The surface this binder covers is mostly loop, bordered by the edges of strands and a few helical residues. It offers exposed backbone to hydrogen-bond with, some greasy side chains to cover, and plenty of positive charge. It belongs to the protein component of ribonuclease P from Thermodesulfitimonas autotrophica, a protein that partners with a catalytic RNA to mature transfer RNA. The binder is an antibody Fv, a heavy-chain and a light-chain variable domain.

Everything below, structures and outcomes alike, is computed; nothing here has been measured at the bench.

Target sequence: MILAARGRRGAWNLTRLSEQEFARVFRKGKRATAGAVVVYRAANGGIGPRVGVAVSRKVGKAVRRNRIRRLLREAFRCNPDWFETGYDYVLLARETAAGEGYQDIARQVREALRRLT

Starting binder, heavy chain then light chain: VH: QVQLQQSGPELVRPGVSVKISCKGSGYTITKYYMHWVKQSHAKSLEWIGVFKPGDDYENYNQKFKGRATMTVDKSSSTAYMELARLTSEDSAIYYCARFDLLSKNPLLKAYWGQGTSVTVSS VL: DIVLTQSPASLAVSLGQRATISCRASESLSKGRDSILNWFQQKPGQPPKLLISAVSNRQSGVPARFIGSGSGTDFSLNIHPVEEDDTAMYFCQQMSVNNYTFGGGTKLEIK

Predicted structure:
């Protein structure tokens, strides 16, 4: 039944939050920080996990910010089981994320998620 | 095996409240969202609300907001829905339910209580 | 809120024929939405039973003659061939963040 290698086709678009949904998670969500990563989460009524990303303008220019956005999205893409069904998440990278690689970003995401529970 | 066992039938007068219980067994009640659903004599289903027992998350259908209240007693694994200021239009069968989505696939698992009949008579 | 409109409200079908139940959503349930469309069957004296989740995925034990399809705003449940055991109420349901609604229901009877 479970399609471990497949989630792309037939899966929900669970990684997209609207602008209003982002704002709700920031406003109502619980948060935790690990290193340069802040994670917010808010209960969403039982829908599968949805993950949005945000990067501080202080990280740098658009190219650098887009790189960090990609690293944050990759942390979710490669590790969906870190995220609980029934919650919306925002992964926020602060200024000190500039220059960090994937393994450090992913570790900080996991630790911030652990601190939320 | 997940089971949702509801309290028995209620016969009440207009203007009072009714409090329906839903005991969850075979799982930890605070880990899952619980829904309440009304089924009228016309057989239509109407969502009342959803909450996560033990969490401050709740969401009510606007039609029932201010009249319906969802609570839980964690020690007995029992959820409650109280409906206030009853009228004859509230005569219906009320269900508690879990509508769980699988984490990897958006496939639903649904569990329903057996239903609680509420009759509001003058 | 997303409104689901089912049609017809009542349907009488001869044994072995095809029954088609329509569910129309007031707004699209695809592309950028985290909505799923489900079908429930309810026999007299019983709570609803999930038949099909996420448009077309039959639950365990549901016969292959039950087929869900559709996208966007238009969805259908097809039952072919109809058998006596199919006499029931049928409901579509959608689930999305903070928005849960049911269709008005369709009563299926065997002539």
């Amino acid at each position: 039944m479970i399609l471990a290698a497949r989630g792309r086709r037939g899966a929900w678009n669970l990684t997209r939050l609207s602008e209003q949904e982002f704002a709700r998670v920031f406003r109502k969500g619980k948060r935790a920080t690990a290193g340069a990563v802040v994670v917010y989460r808010a209960a969403n009524g039982g829908i599968g996990p949805r993950v949005g990303v945000a990067v501080s303008r202080k990280v740098g220019k658009a190219v650098r910010r887009n790189r960090i956005r990609r690293l944050l999205r990759e942390a979710f893409r490669c590790n969906p089981d870190w995220f609980e069904t029934g919650y919306d998440y925002v992964l926020l990278a602060r200024e000190t994320a500039a220059g960090e690689g994937y393994q450090d970003i992913a570790r900080q995401v996991r630790e911030a998620l652990r601190r939320l529970t | 095996q997940v089971q949702l066992q509801q309290s028995g039938p209620e016969l009440v007068r207009p203007g009072v409240s009714v409090k329906i219980s839903c005991k969850g067994s075979g799982y930890t009640i605070t880990k899952y969202y619980m829904h309440w659903v009304k089924q009228s004599h016309a057989k239509s289903l109407e969502w009342i609300g959803v909450f996560k027992p033990g969490d401050d998350y709740e969401n009510y259908n606007q039609k029932f907001k201010g009249r319906a209240t969802m609570t839980v007693d964690k020690s007995s694994s029992t959820a409650y829905m109280e409906l206030a200021r009853l009228t004859s239009e509230d005569s219906a069968i009320y269900y508690c339910a879990r509508f769980d989505l699988l984490s990897k696939n958006p496939l639903l698992k649904a569990y329903w209580g057996q239903g609680t009949s509420v009759t509001v008579s003058s | 809120d997303i409104v689901l409109t089912q049609s017809p409200a009542s349907l009488a079908v001869s044994l072995g024929q095809r029954a088609t139940i329509s569910c129309r959503a007031s707004e699209s349930l695809s592309k950028g939405r985290d909505s799923i469309l489900n079908w429930f069957q309810q026999k007299p004296g019983q709570p609803p039973k999930l038949l099909i989740s996420a448009v077309s995925n039959r639950q365990s034990g549901v016969p292959a003659r039950f087929i869900g399809s559709g996208s966007g705003t238009d969805f259908s449940l097809n039952i072919h061939p109809v058998e006596e055991d199919d006499t029931a109420m049928y409901f579509c349901q959608q689930m999305s963040v903070n928005n849960y609604t049911f269709g008005g229901g369709t009563k299926l009877e065997i002539k």

Residues are numbered sequentially along each chain, not by an antibody scheme. In the starting model, heavy-chain Y33 and Y57 cover the target's A43 to G46 stretch, while heavy-chain L101 and P106 and light-chain D34 and I36 gather around the target's W12. Each variant changes the baseline, the best design so far, and a substitution is kept only if the variant is predicted to beat it. Try to guess each outcome before reading on.

The first variant combines I36Y and S96K, both in the light chain. I36, in the first CDR loop, rests against the target's W12; S96, in the third, only grazes I47. Owing to I36Y + S96K, the complex is predicted to weaken greatly, and the baseline stands. The model no longer settles on a trustworthy placement, so there are no new contacts to read. One possible reason is that the larger, more polar Y fits poorly where I sat against W12, but the pair cannot be separated.

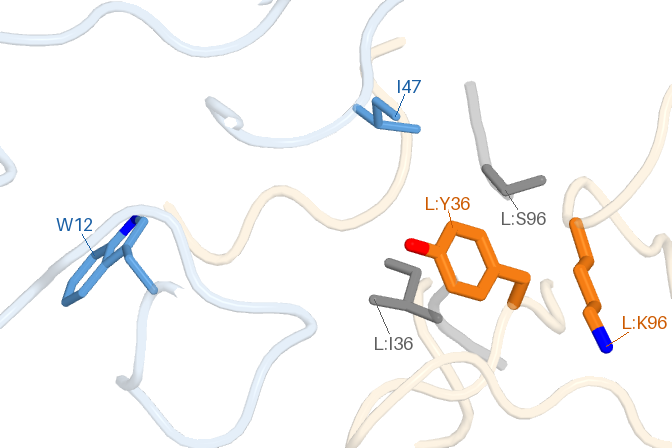
Light-chain I36Y + S96K, with the old side chains in gray, the new ones in orange, and the target's W12 and I47 in blue. The close-ups each come from a single predicted structure, whose polar contacts are dashed; only those that persist from model to model count as bonds in the text.

Next comes light-chain V97T, a single substitution in the third CDR loop. V97 lies against the target's N44, I47 and R50. V97T in the binder is predicted to weaken binding to the target, and the baseline is unchanged. Again no reliable pose emerges. T is close to V in size but carries a hydroxyl, so the likely cost is a less greasy surface facing I47.

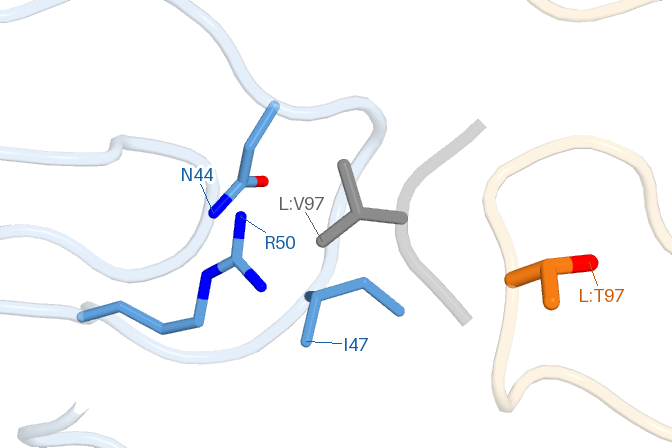
Light-chain V97T, laid onto the earlier design's pose, near the target's N44, I47 and R50.

Heavy-chain Y57K alters the second CDR loop. Y57 spreads its ring over the target's A43, N44 and G45. Against the target, the Y57K variant is predicted to perform far worse than the baseline, which stays in place. The binder's position can no longer be modelled with confidence. K is long enough to reach this surface but has no aromatic ring, and losing that flat face is the probable reason.

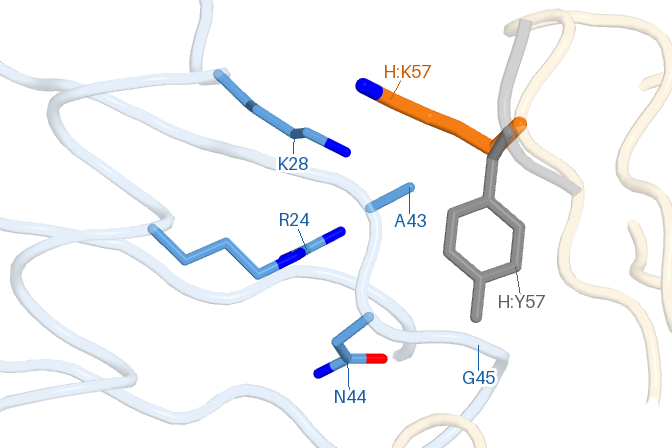
Heavy-chain Y57K, laid onto the earlier design's pose, with the target's R24, K28, A43, N44 and G45.

Light-chain D34F replaces an acid with an aromatic ring in the first CDR loop. D34 touches the target's W12 and L14 and forms a salt bridge with R50. If the binder undergoes D34F, its complex with the target is expected to form more readily, and F34 is carried forward into the new baseline. F34 gives up the salt bridge and sits against W12 and I47. The pose shifts: heavy-chain K104 now pairs with the target's D81, while heavy-chain P106 leaves A11 and light-chain I36 leaves W12. An aromatic side chain probably suits the greasy W12 better than a charged one does.

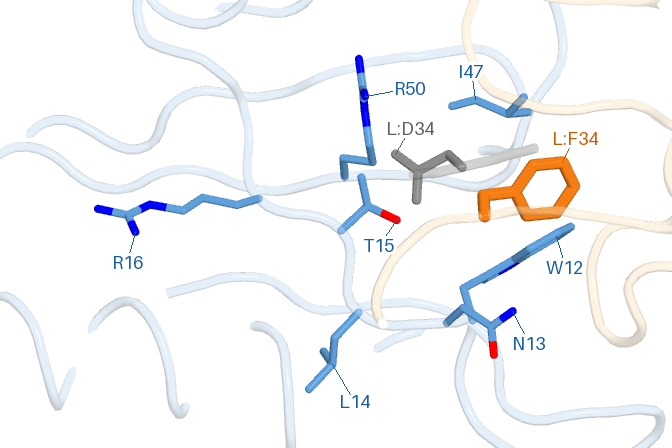
Light-chain D34F, with the target's W12, N13, L14, T15, R16, I47 and R50.

Two heavy-chain substitutions in the second CDR loop follow together, V50Q and Y57M. V50 has only slight contact with the target's G45, while Y57 still covers A43, N44 and G45. Applied to the baseline, V50Q + Y57M is predicted to strongly disfavor binding, and neither is kept. No dependable pose remains. M is greasy and flexible but not aromatic, so the loss of the ring at position 57 is again a plausible cause, though V50Q may contribute.

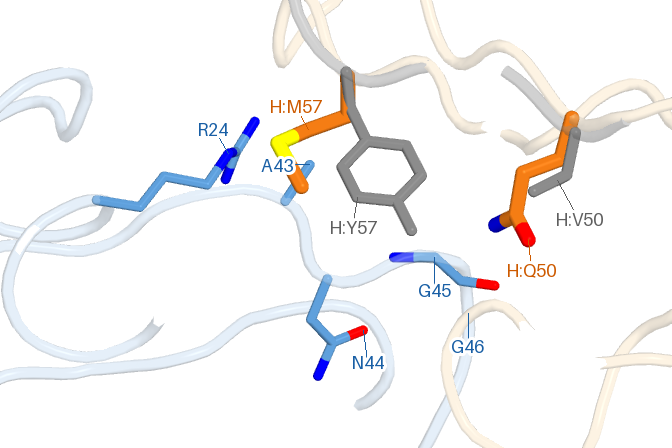
Heavy-chain V50Q + Y57M, laid onto the earlier design's pose, with the target's R24, A43, N44, G45 and G46.

Heavy-chain D55L sits in the same loop. D55 makes no more than marginal contact with the target's A43. Owing to D55L, the complex is predicted to weaken greatly, and D55 stays. The model loses its confident placement. So small a contact does not account for so large a drop; the exchange of a charged side chain for a greasy one is the obvious chemical change, but its effect cannot be traced here.

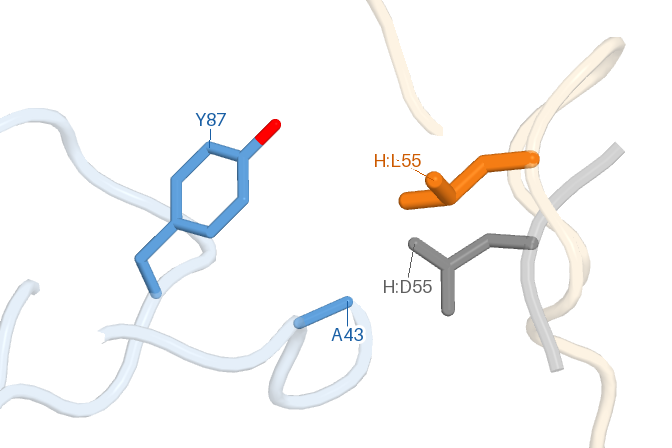
Heavy-chain D55L, near the target's A43 and Y87.

Heavy-chain N105I falls in the third CDR loop, where N105 lightly brushes the target's W12. N105I in the binder is predicted to weaken binding to the target, so N105 remains. I105 holds no lasting contact with the target, and the pose shifts. Losing a minor touch on W12 is consistent with the result but hardly explains it in full.

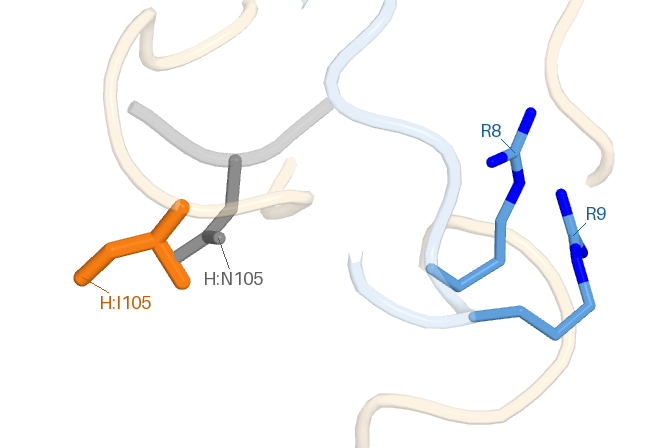
Heavy-chain N105I, with the target's R8 and R9.

The next variant pairs heavy-chain L101Q with light-chain F34H. L101 lies against the target's W12 and I47, and F34 against the same two residues from the other chain. Against the target, the L101Q + F34H variant is predicted to perform worse than the baseline, which keeps both L101 and F34. Q101 still meets I47 and hydrogen-bonds to the backbone of G48; H34 moves to R50, and light-chain V97 picks up N44. Neither new side chain covers W12. Both substitutions swap a greasy group for a more polar one, which may be why W12 is left exposed, but the fault cannot be assigned to either alone.

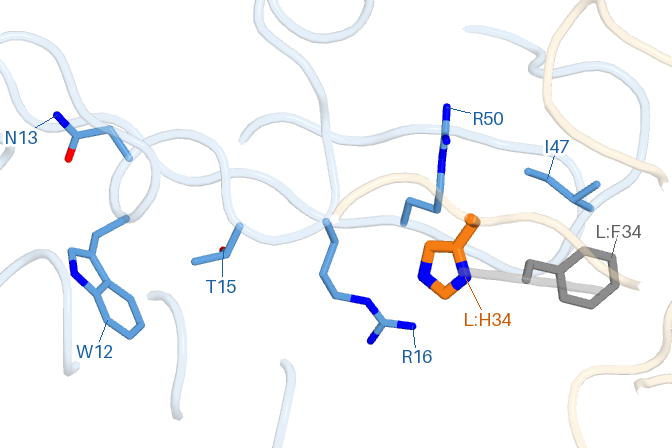
Light-chain F34H from this variant, with the target's W12, N13, T15, R16, I47 and R50.

Heavy-chain Y33W and light-chain V97P come together next. Y33, in the first CDR loop, nestles among the target's A43, G45, G46 and G86, and its side chain hydrogen-bonds to the backbone of N44, G45 and G86. V97 now has only faint contact with E21, I47 and R50. If the binder undergoes Y33W + V97P, its complex with the target is expected to form less readily, and both are dropped. W33 keeps its neighbors and adds Y87, but has a hydrogen bond only to the backbone of T85. P97 leans on I47. In the shifted pose, heavy-chain S103 gains a hydrogen bond to the backbone of F83, while K104 loses its salt bridge with D81. The missing hydroxyl of Y33 is a likely part of the cost, with the share due to V97P unknown.

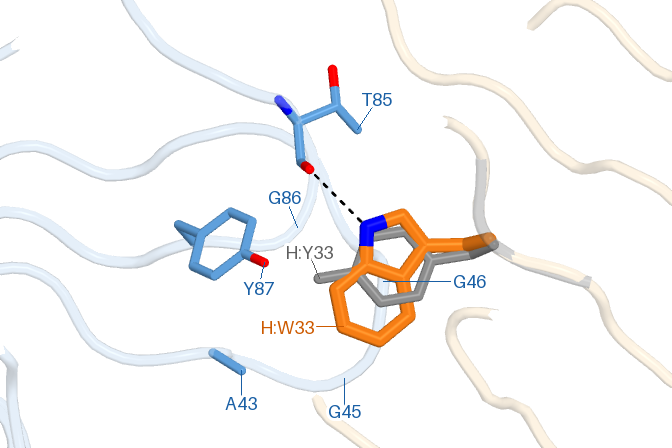
Heavy-chain Y33W, with the old binder laid onto the new pose, near the target's A43, G45, G46, T85, G86 and Y87.

Heavy-chain S103Q lengthens a polar side chain in the third CDR loop. S103 touches the target through its own backbone, which hydrogen-bonds to W12. Applied to the baseline, S103Q is predicted to favor binding, and Q103 is carried forward alongside light-chain F34. The Q103 side chain hydrogen-bonds to the backbone of F83 and T85 and lies along E84, while neighboring L101 gains contact with T85. The extra length of Q, with its polar end, probably lets it reach backbone that S cannot.

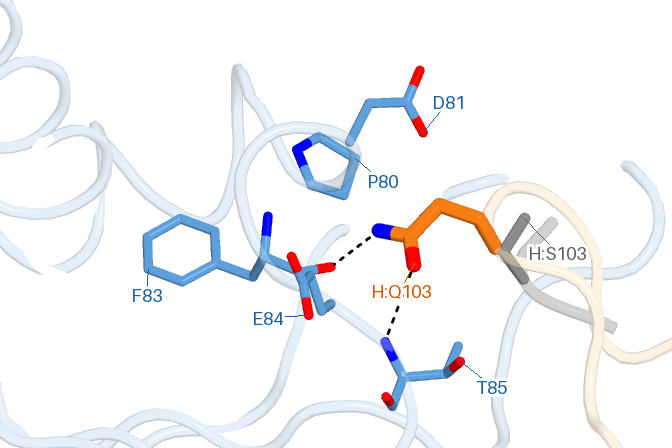
Heavy-chain S103Q, with the target's P80, D81, F83, E84 and T85.

Light-chain N98P changes the third CDR loop at a residue with no lasting contact with the target. Owing to N98P, the complex is predicted to weaken greatly, and N98 is retained. P98 does not touch the target either, but the pose shifts and losses appear elsewhere: heavy-chain L101 drops its backbone hydrogen bond to T85, and both heavy-chain P106 and light-chain F34 come away from W12. P restricts the backbone, so it may reshape the loop and disturb the fit at a distance.

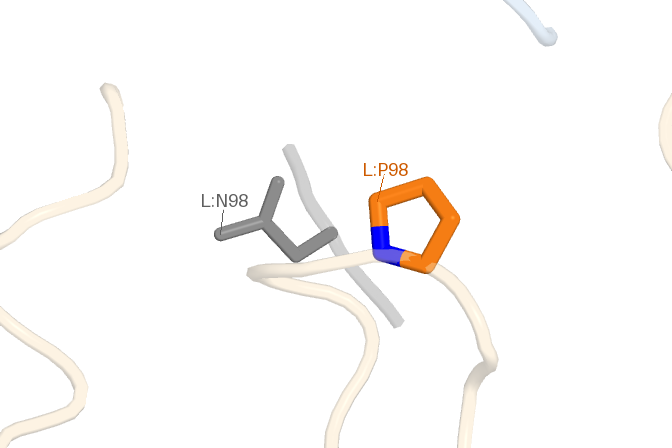
Light-chain N98P; no target residue is close enough to be drawn.

Heavy-chain L102Y is another change in the third CDR loop. L102 makes only light contact with the target's W12 and T85. L102Y in the binder is predicted to weaken binding to the target, and L102 stays. Y102 grazes the same two residues, so the difference shows next door, where L101 loses both its backbone hydrogen bond to T85 and its packing there. The larger Y may push the loop slightly out of place.

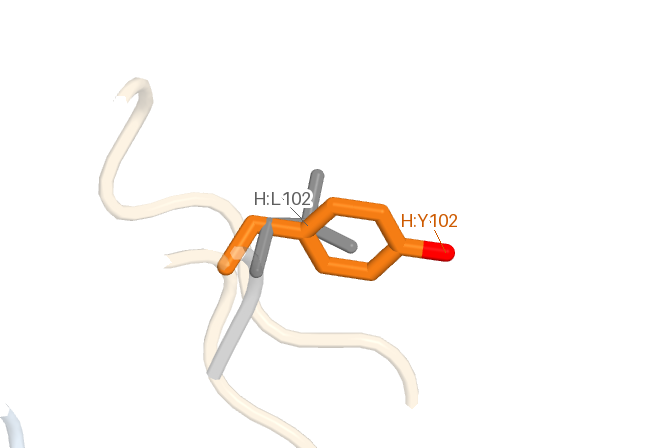
Heavy-chain L102Y; no target residue is close enough to be drawn.

Heavy-chain D56R reverses a charge in the second CDR loop. D56 forms a salt bridge with the target's K28. Against the target, the D56R variant is predicted to perform about on par with the baseline; with no clear gain, D56 is kept. R56 finds no stable partner, as expected for a positive side chain facing K28, and light-chain V97 loses R50. In the shifted pose, however, neighboring D55 settles against A43 and Y87 and hydrogen-bonds to Y87, which may offset the lost salt bridge.

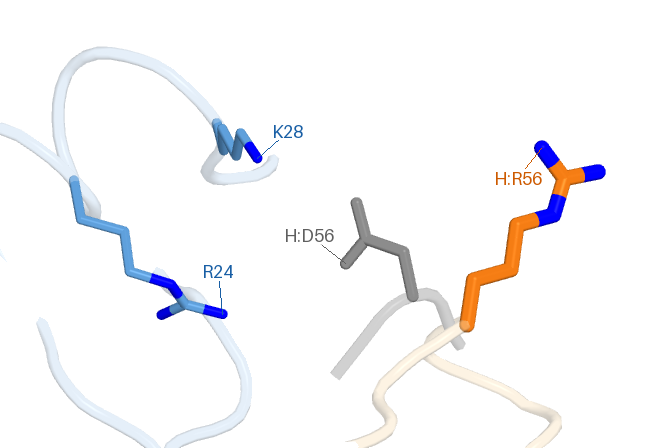
Heavy-chain D56R, near the target's R24 and K28.

Heavy-chain Y57G is now combined with light-chain S96G. Y57 covers the target's R24, A43, N44 and G45, while S96 only skims I47. If the binder undergoes Y57G + S96G, its complex with the target is expected to form far less readily, and the baseline holds. The model offers no placement worth trusting. G has no side chain to cover that patch, so the loss at position 57 is the more likely cause, though the pair is not separated.

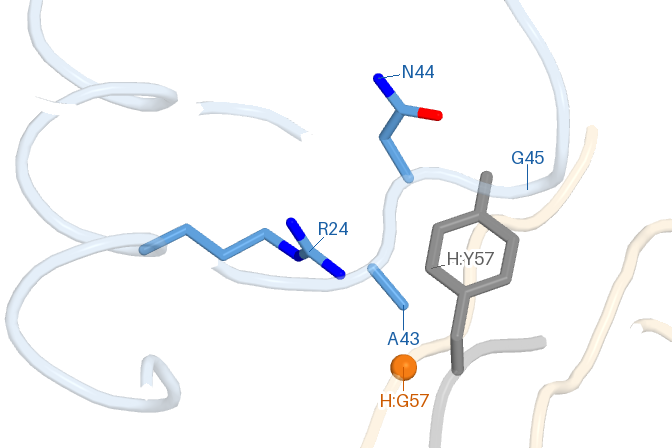
Heavy-chain Y57G from this variant, with the target's R24, A43, N44 and G45.

Light-chain G32Y + R33G rearranges two neighbors in the first CDR loop. G32 lightly touches the target's T15, and R33 has no steady contact. Applied to the baseline, G32Y + R33G is predicted to favor binding, and both substitutions are carried forward. Y32 now skims N13, and G33 comes close to A11, W12 and N13. With the shift in pose, F34 reaches A11 but leaves I47, and V97 leaves I47 and R50; heavy-chain Y57 and light-chain N98 each gain a hydrogen bond to the backbone of N44. Small G33 may let the loop sit closer to the target, but the two substitutions share the credit.

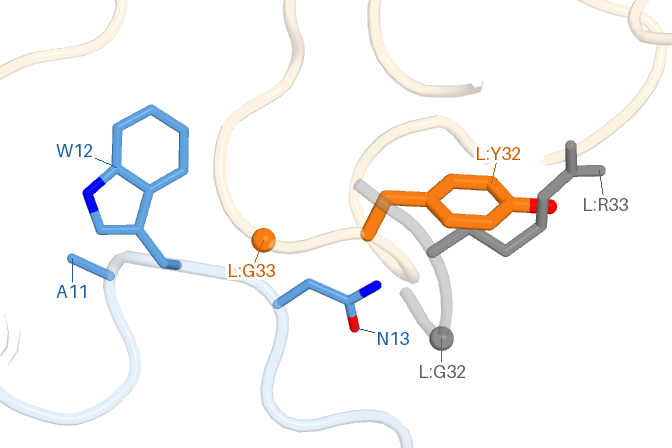
Light-chain G32Y + R33G, with the old binder laid onto the new pose, near the target's A11, W12 and N13.

Heavy-chain Y33V returns to the first CDR loop. Y33 still sits among the target's A43, G45, G46 and G86, with its hydrogen bonds to the backbone of N44, G45 and G86. Owing to Y33V, the complex is predicted to weaken greatly, and Y33 stays. No credible pose is found. V has neither the ring nor the hydroxyl, so it can replace neither the broad contact nor the hydrogen bonds.

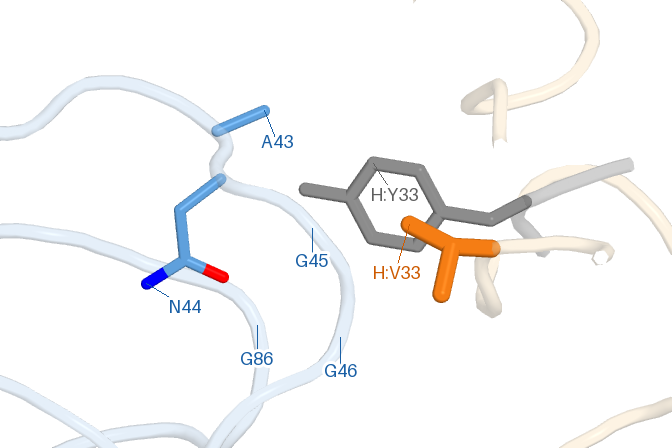
Heavy-chain Y33V, with the target's A43, N44, G45, G46 and G86.

Heavy-chain L102W + N105E makes two changes in the third CDR loop. L102 lightly touches the target's T85, and N105 lightly touches W12. L102W + N105E in the binder is predicted to greatly weaken binding to the target, and neither is adopted. W102 still only grazes T85, and E105 has no lasting contact. The pose shifts, costing heavy-chain Y57 its hydrogen bond to the backbone of N44 and light-chain N98 its contact with I47. The bulk of W may strain the loop, but the effect of N105E is not isolated.

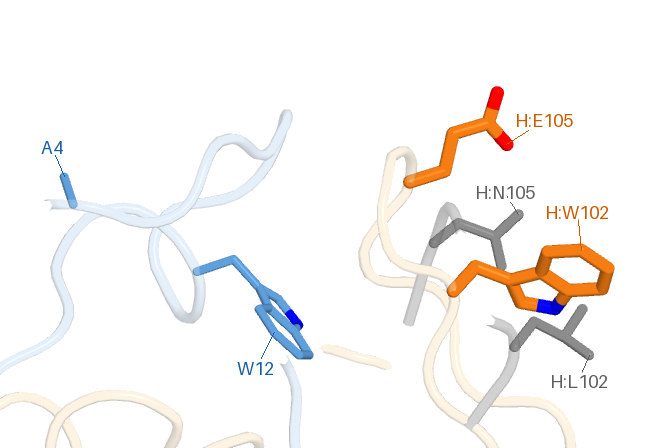
Heavy-chain L102W + N105E, with the target's A4 and W12.

The best design therefore carries light-chain D34F, G32Y and R33G and heavy-chain S103Q. It is predicted to be far better than the starting binder, with a confidently modelled interface.

Final binder, heavy chain then light chain: VH: QVQLQQSGPELVRPGVSVKISCKGSGYTITKYYMHWVKQSHAKSLEWIGVFKPGDDYENYNQKFKGRATMTVDKSSSTAYMELARLTSEDSAIYYCARFDLLQKNPLLKAYWGQGTSVTVSS VL: DIVLTQSPASLAVSLGQRATISCRASESLSKYGFSILNWFQQKPGQPPKLLISAVSNRQSGVPARFIGSGSGTDFSLNIHPVEEDDTAMYFCQQMSVNNYTFGGGTKLEIK

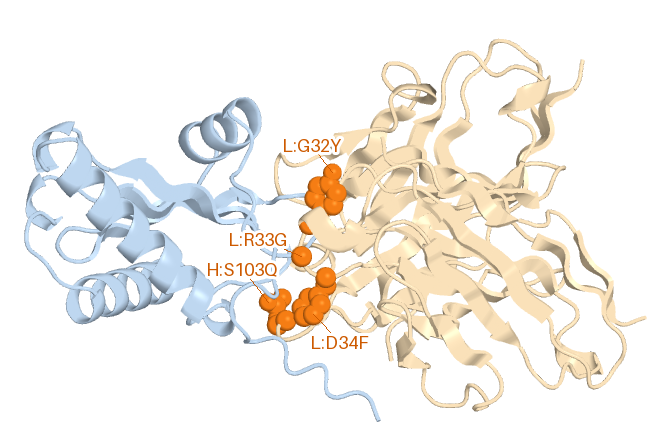
The whole final complex, with the target in pale blue, the binder in pale orange, and the side chains that differ from the start as orange spheres.

What does this target want from a binder? The predictions favor aromatic side chains with a hydroxyl at heavy-chain 33 and 57, where Y covers the A43 to G46 stretch and hydrogen-bonds to its backbone. Y57 never tolerates replacement by K, M or G, although only K is tested alone. Y33 fails badly as V, and as W in a paired variant.

Around the target's W12, they favor a greasy, aromatic residue at light-chain 34: F improves on D, while H does worse in combination with L101Q. Heavy-chain L101 is best left greasy, though that rests on the same pair. At heavy-chain 103, a long polar side chain such as Q suits the exposed backbone near T85. Light-chain Y32 and G33 are worth keeping as a pair, since neither is tested alone.

Some positions matter more than their contacts suggest. The predictions disfavor P at light-chain 98, L at heavy-chain 55, and larger aromatics at heavy-chain 102, with W seen only alongside N105E. They also favor keeping N at heavy-chain 105 and V at light-chain 97, where T alone does worse. Heavy-chain 56 is more forgiving: D pairs with K28, yet R comes out about even. The general lesson is to cover W12 with greasy surface, meet the exposed backbone with well-placed polar groups, and avoid disturbing the loops that hold both in place.